# Substitutions in a nanobody against a FeoA-like protein

The target is the ferrous iron transporter FeoA-like domain-containing protein from Aeropyrum sp.

Target sequence: MGRYGLTIMPLSVARAGSVNVTIREVKVDDELKFRLYYMGLFPGASIRIIRNDGFSPVIVEVQESLIAISRDTADSILVEVEEMW

Starting nanobody, numbered sequentially along the chain: QVQLQESGGGLVMTGGSLRLSCAVSGRIRSTLAVAWFRQAPGKEREFVSGMKWSGDSTYSADSVKDRFTISRDKTKNTVYLQMNSLKPEDTAVYYCAATNVVDPSKIDDADYYIYWGQGTQVTVSS

Nothing here has been measured: all structures and effects on binding are computed predictions.

## CDR3 and the target's loop around P57

Do the nanobody substitutions R27→L, V101→G and D111→Q together tend to improve or spoil predicted binding? They spoil it badly, so the starting design remains the baseline. In CDR3, Q111 leaves the target's P57 for S56 and makes a backbone hydrogen bond to its R51, while N100 trades a bond with the target's L66 backbone for one with A68. L27 in CDR1 and G101 in CDR3 only graze the target, like their predecessors. No single substitution can be blamed.

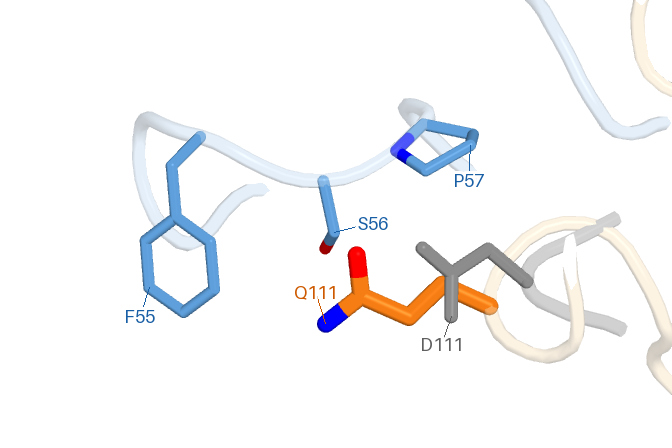
D111→Q beside the target's F55, S56 and P57, with the old side chain gray, the new one orange and target residues blue. Each close-up shows one of several predicted models, with close polar atoms joined by dashes; the discussion ignores those that don't recur across predictions.

With D111→S alone, is the nanobody predicted to hold onto the target as well as before? No, it holds on less well. Serine rests against the target's P57 just as aspartate does, but in CDR1, S30 loses its hydrogen bond to the target's Y38. The local contacts offer no clear explanation.

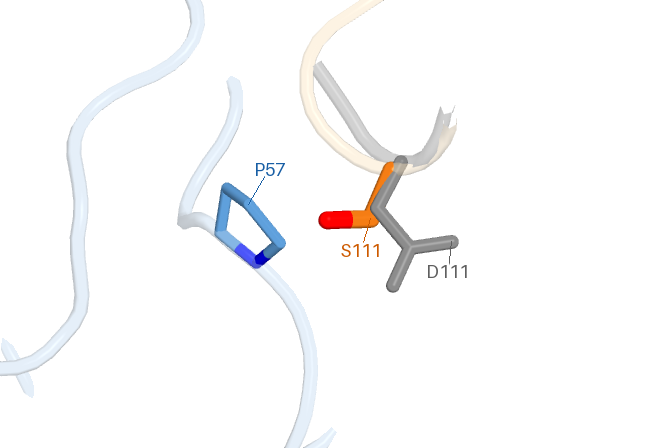
D111→S beside the target's P57.

Would you keep or drop a variant combining S105→F, D111→S and Y112→W in CDR3? Keep it; predicted binding improves, and it becomes the baseline. W112 retains the tyrosine's contacts with the target's P57, A68 and S70, and its larger ring also reaches I69. S111 exchanges contact with the target's P57 for a backbone hydrogen bond to R51, while position 105 still makes no lasting contact.

Elsewhere, N100 gains contact with the target's I67 and a backbone bond with A68, although CDR1 lets go of the target's Y38 and P104 leaves its R35. The tryptophan is a plausible source of the gain, but this step does not isolate it.

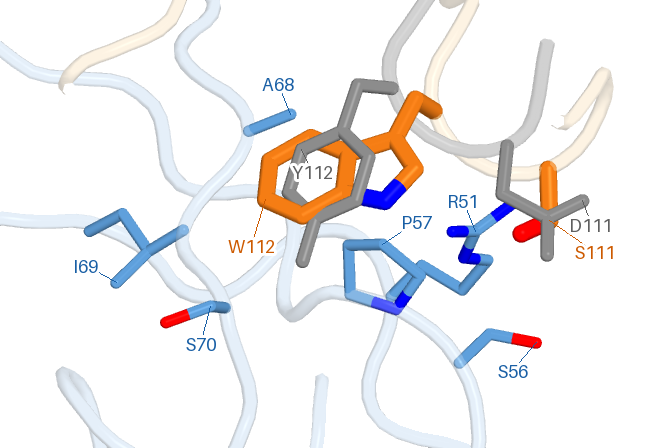
Y112→W and D111→S among the target's R51, S56, P57, A68, I69 and S70.

## CDR1 and the middle of CDR3

Does R29→F in CDR1 tend to help or hurt predicted binding? It seems to do neither, and the baseline keeps arginine. R29 lies against the target's M39 and S65 and hydrogen-bonds to S65. Phenylalanine cannot make that bond, but keeps both neighbours and adds the target's Y38. The ring's packing may offset the loss, or the bond may be worth little.

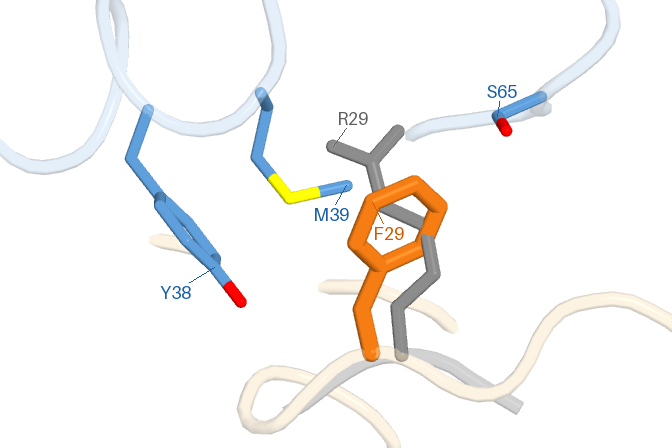
R29→F near the target's Y38, M39 and S65.

Is the modelled hold as good after T31→L, N100→D and V101→T? No, it is far poorer, and the variant cannot be placed reliably on the target. In the baseline, T31 touches the target's M39, V101 skims its A68, and N100 bonds to the backbone of its L66 and A68. Aspartate lacks asparagine's side-chain hydrogen-bond donor and would bring a charge to that strand. This is a possible cause, though the other substitutions may contribute.

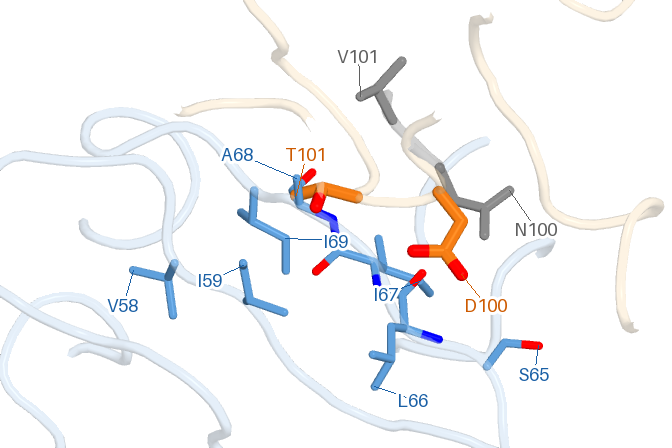
N100→D and V101→T, laid onto the baseline pose, near the target's I59, L66, I67 and A68.

Should D103→N in CDR3 be kept or dropped? Drop it; predicted binding suffers greatly, and no dependable pose emerges. D103 only brushes the target's L32 and R35, so its contacts do not account for so large an effect. Asparagine has a similar shape but no charge, which suggests that the carboxylate either attracts the target's positive R35 or supports the nanobody's own loop.

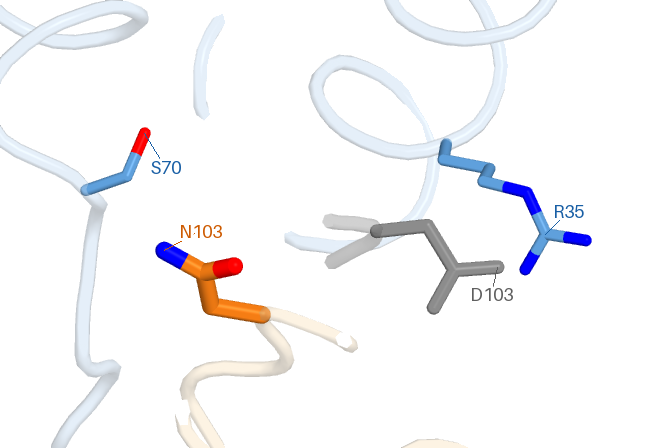
D103→N, laid onto the baseline pose, near the target's R35 and S70.

## Along the target's strand from S65 to I69

Do S30→V, N100→Y and W112→L improve or spoil the predicted interaction? They spoil it severely, leaving the binding position uncertain. S30 in CDR1 has no persistent target contact in the baseline, but the CDR3 residues are well engaged. Tyrosine puts a bulky ring where N100 fits against the target's strand, and leucine offers much less surface than W112. Either could be costly.

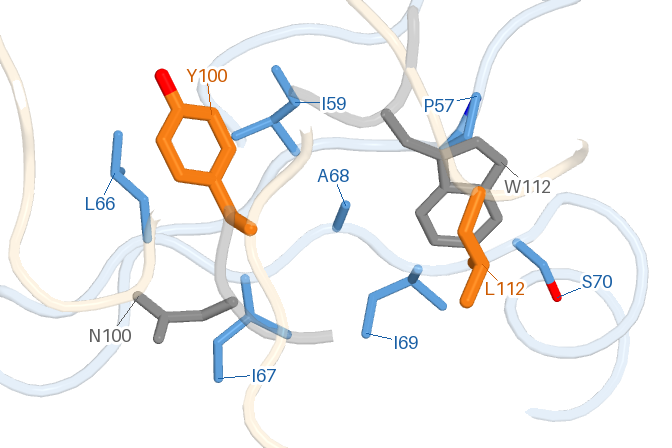
N100→Y and W112→L near the target's P57, I59 and L66 through S70.

Is a variant with R29→N, S111→G and I114→V expected to hold on as firmly as the baseline? No, far less firmly. N29 loses the target's S65 and scarcely reaches M39, while G111 keeps the backbone bond to its R51. In CDR3, the shorter V114 still meets the target's I59 and L66 but swaps I67 for A68.

N100 also loses its hold on the target's L66, I67 and A68. New hydrogen bonds from the nanobody's Q1 and Y115 apparently cannot compensate, though which substitution causes the rearrangement is unclear.

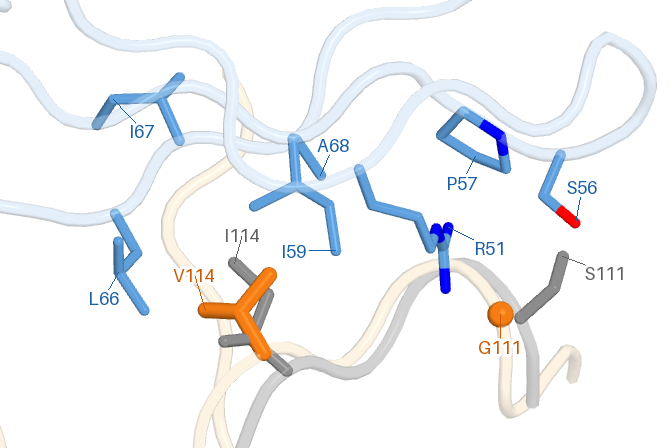
I114→V and S111→G near the target's R51, P57, I59, L66, I67 and A68.

Would you carry Y115→L, at the end of CDR3, forward? Drop it; computed binding weakens. Tyrosine lies against the target's L66, whereas leucine hardly reaches it, and the neighbouring I114 loses contact with the target's I67. Being hydrophobic seems insufficient here: the ring's reach and broad face probably matter.

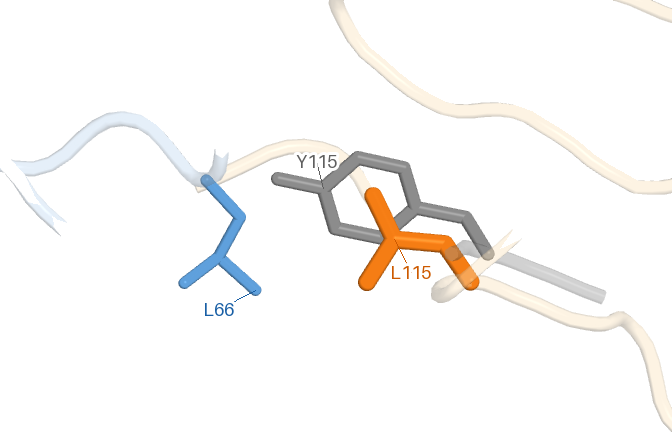
Y115→L beside the target's L66.

## Around the rim of the interface

Does S111→G by itself tend to strengthen or weaken predicted binding? It tends to weaken it. The hydrogen bond to the target's R51 survives, since it uses the nanobody's backbone, but N100 slips away from the target's I67. Glycine may leave CDR3 too flexible.

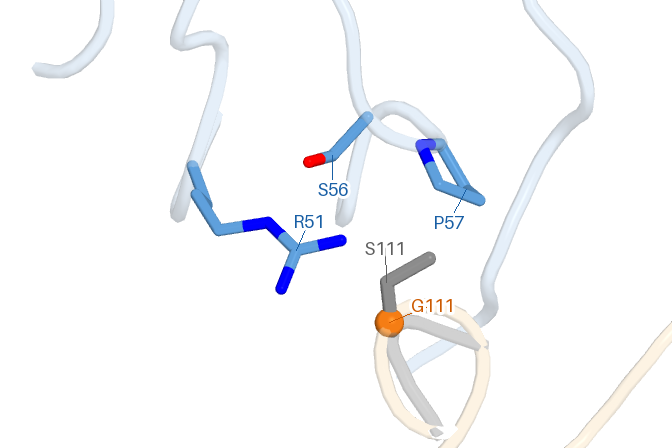
S111→G near the target's R51, S56 and P57.

With R29→W, T31→W and S111→I, does the nanobody hold on as well in the prediction? No, less well. Both CDR1 tryptophans lie against the target's Y38 and M39, and I111 adds contact with its S56 and P57 while keeping the R51 bond. However, position 29 loses the target's S65, and R27 loses a hydrogen bond to the target's Q63 backbone. Larger side chains and new contacts do not guarantee a better design.

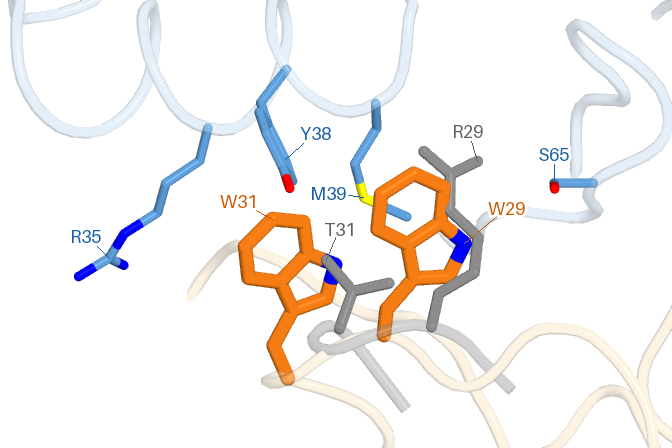
R29→W and T31→W near the target's R35, Y38, M39 and S65.

## Between the target's helix and strands

Is the combination R27→Q, V101→Y and V102→P one to keep or drop? Drop it; predicted binding falls sharply, with no trustworthy arrangement of the complex. In the baseline, R27 bonds to the target's Q63 backbone, V101 lies near its A68, and V102 sits against L36 and M39 on its helix. Proline could distort that hydrophobic contact, and tyrosine could crowd the loop, but their effects cannot be separated from that of Q27.

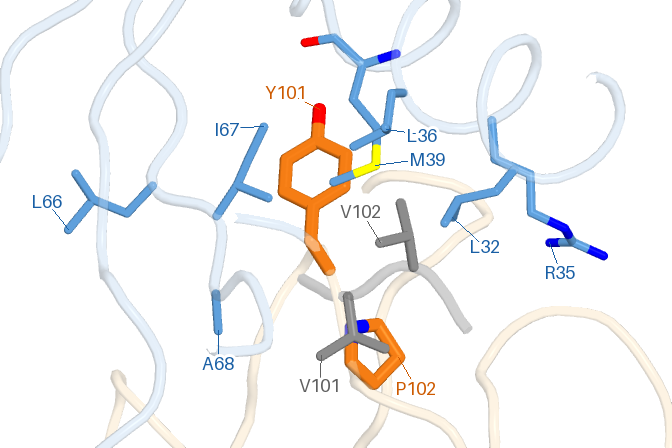
V102→P and V101→Y, laid onto the baseline pose, near the target's L32, R35, L36, M39 and A68.

Does I114→K tend to improve or spoil modelled binding? It spoils it greatly, and the nanobody finds no convincing placement. I114 nestles against the target's I59, L66 and I67. Lysine would bring a charge onto this nonpolar patch, probably at a steep cost in lost hydration.

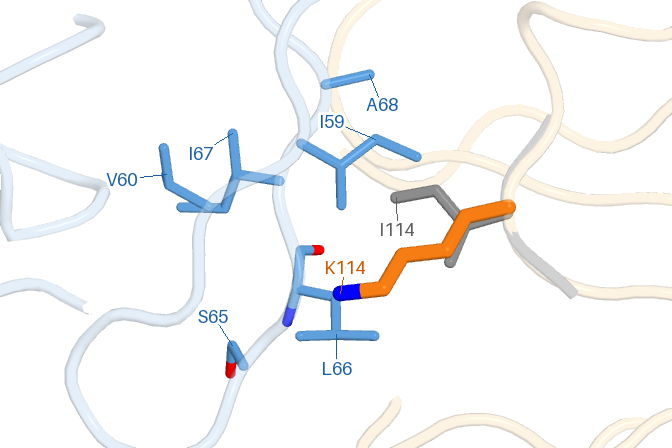
I114→K, laid onto the baseline pose, near the target's I59, L66, I67 and A68.

Is the N100→G variant predicted to grip the target as well as before? No, much less well. Glycine keeps the backbone bond with the target's A68 but loses the hydrogen bond to its L66 backbone and the packing against I67. Because this substitution comes alone, it shows that the asparagine matters, probably as a compact polar anchor on the strand.

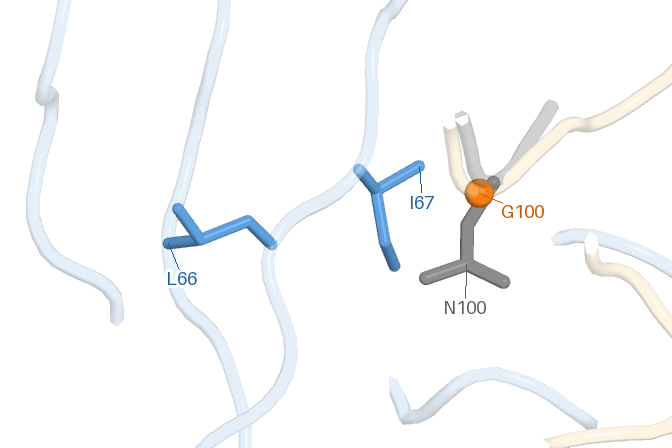
N100→G beside the target's L66 and I67.

## The loops facing the target's helix

Would you keep R29→M or drop it? Either way; predicted binding hardly shifts, and the baseline stays. Methionine keeps contact with the target's M39 but loses S65, which hydrogen-bonds to the nanobody's R27 instead. Together with the phenylalanine result, this suggests that position 29 needs neither its charge nor its own bond to that serine.

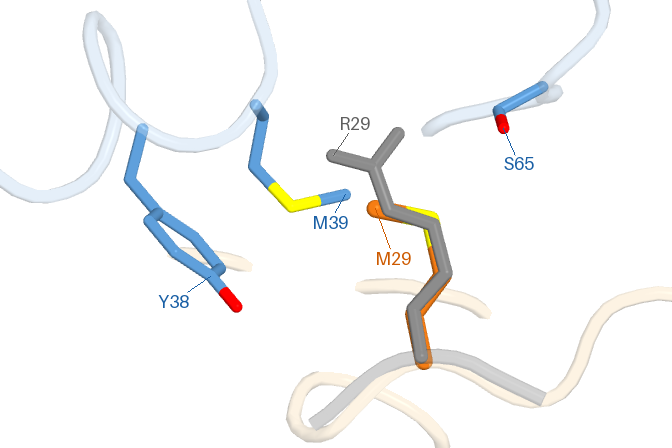
R29→M near the target's Y38, M39 and S65.

Does P104→G in CDR3 tend to raise or lower predicted affinity? It seems to do neither, so proline stays. P104 has no consistent target contact in the baseline, and glycine merely brushes the target's S70. The interface apparently depends little on rigidity at this point in the loop.

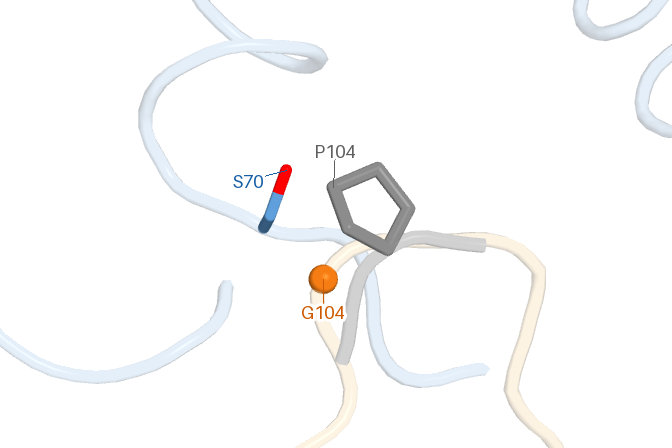
P104→G near the target's S70.

After V101→P, is the nanobody expected to hold on as well as before? Yes, and even better; this variant becomes the baseline. Valine skims the target's A68, and proline only skims its A68 and M39, so the main changes lie next door. V102 gains a backbone-to-backbone hydrogen bond with the target's A68, while D103 settles against its R35 and makes a backbone bond to it. Proline restricts backbone rotation and probably holds these neighbours in a shape that suits the target.

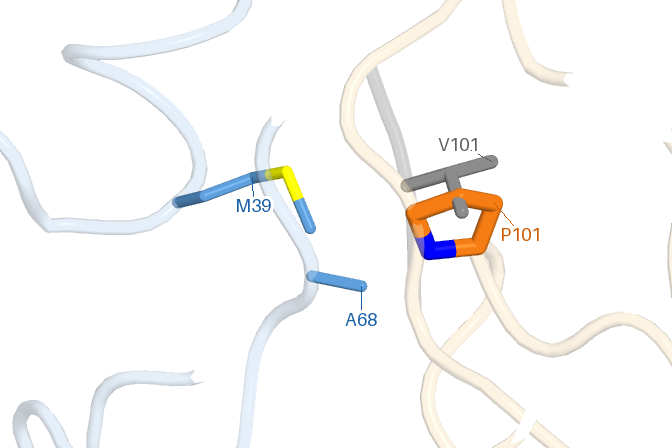
V101→P near the target's M39 and A68.

## The large side chains of CDR3

Is I114→W worth keeping? Drop it; computed binding suffers heavily, and the pose becomes unreliable. Tryptophan is largely nonpolar, but probably too bulky for the space isoleucine fills against the target's I59, L66 and I67. Taken with the lysine result, this suggests that the site selects for both size and chemistry.

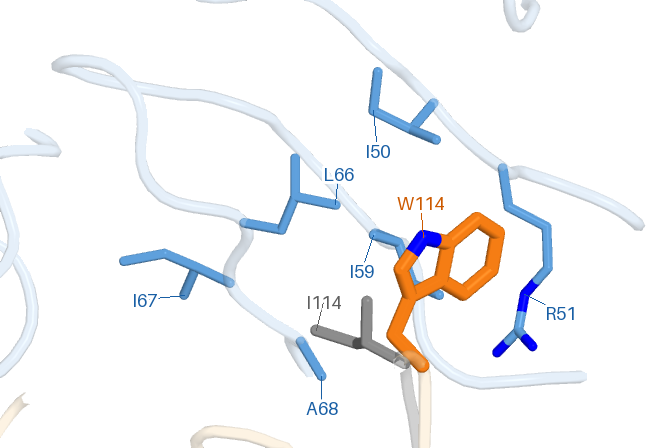
I114→W, laid onto the baseline pose, near the target's R51, I59, L66, I67 and A68.

Does W112→L alone tend to improve or spoil predicted binding? It spoils it badly. Tryptophan spans the target's P57, A68, I69 and S70, whereas leucine only grazes P57 and A68. D103 also moves off the target's R35 and bonds to its S70 and T73, while V102 picks up a backbone bond to R35. These new bonds do not appear to replace the broad aromatic surface.

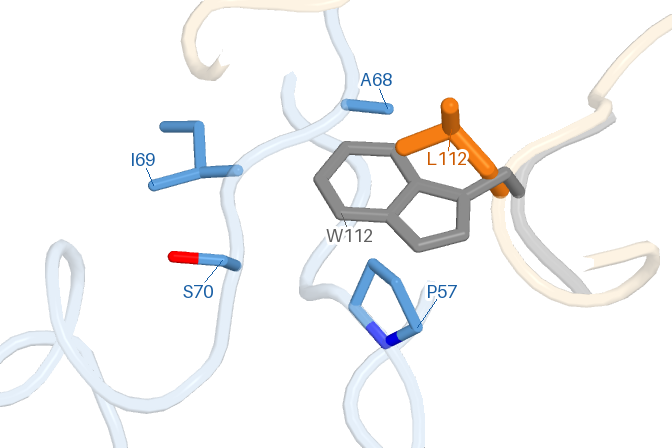
W112→L near the target's P57, A68, I69 and S70.

## What this target wants from a binder

The best design carries V101→P, S105→F, D111→S and Y112→W. Its predicted binding is far better than that of the starting nanobody, and its interface is modelled with confidence.

Final sequence: QVQLQESGGGLVMTGGSLRLSCAVSGRIRSTLAVAWFRQAPGKEREFVSGMKWSGDSTYSADSVKDRFTISRDKTKNTVYLQMNSLKPEDTAVYYCAATNPVDPFKIDDASWYIYWGQGTQVTVSS

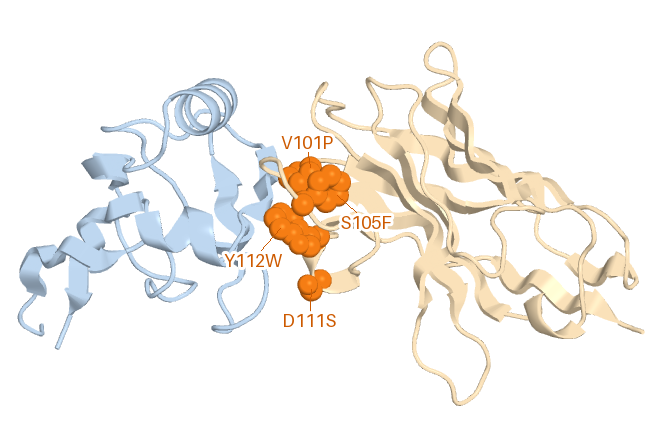
The final complex, with the target pale blue, the nanobody pale orange and side chains that differ from the start as orange spheres.

The predictions favor an interface carried by CDR3 along the target's strand around L66 to A68. They favor asparagine at nanobody position 100 to bond with that strand, and proline at 101, apparently to set the loop's shape. V102 supplies a small hydrophobic contact with the target's L36 and M39, and aspartate is preferred at 103, beside the target's R35.

Further along, they favor a broad aromatic side chain at 112, a medium-sized branched hydrophobe such as isoleucine at 114, and tyrosine at 115 over the target's L66. Serine at 111 does better than glycine, but is favored over aspartate only in combination with F105 and W112. F105 has no demonstrated role of its own. Position 29 tolerates phenylalanine or methionine, and 104 tolerates glycine.

The predictions argue against glycine at 100 or 111, removing the charge at 103, replacing the rings at 112 or 115 with leucine, and putting a charged or oversized side chain at 114.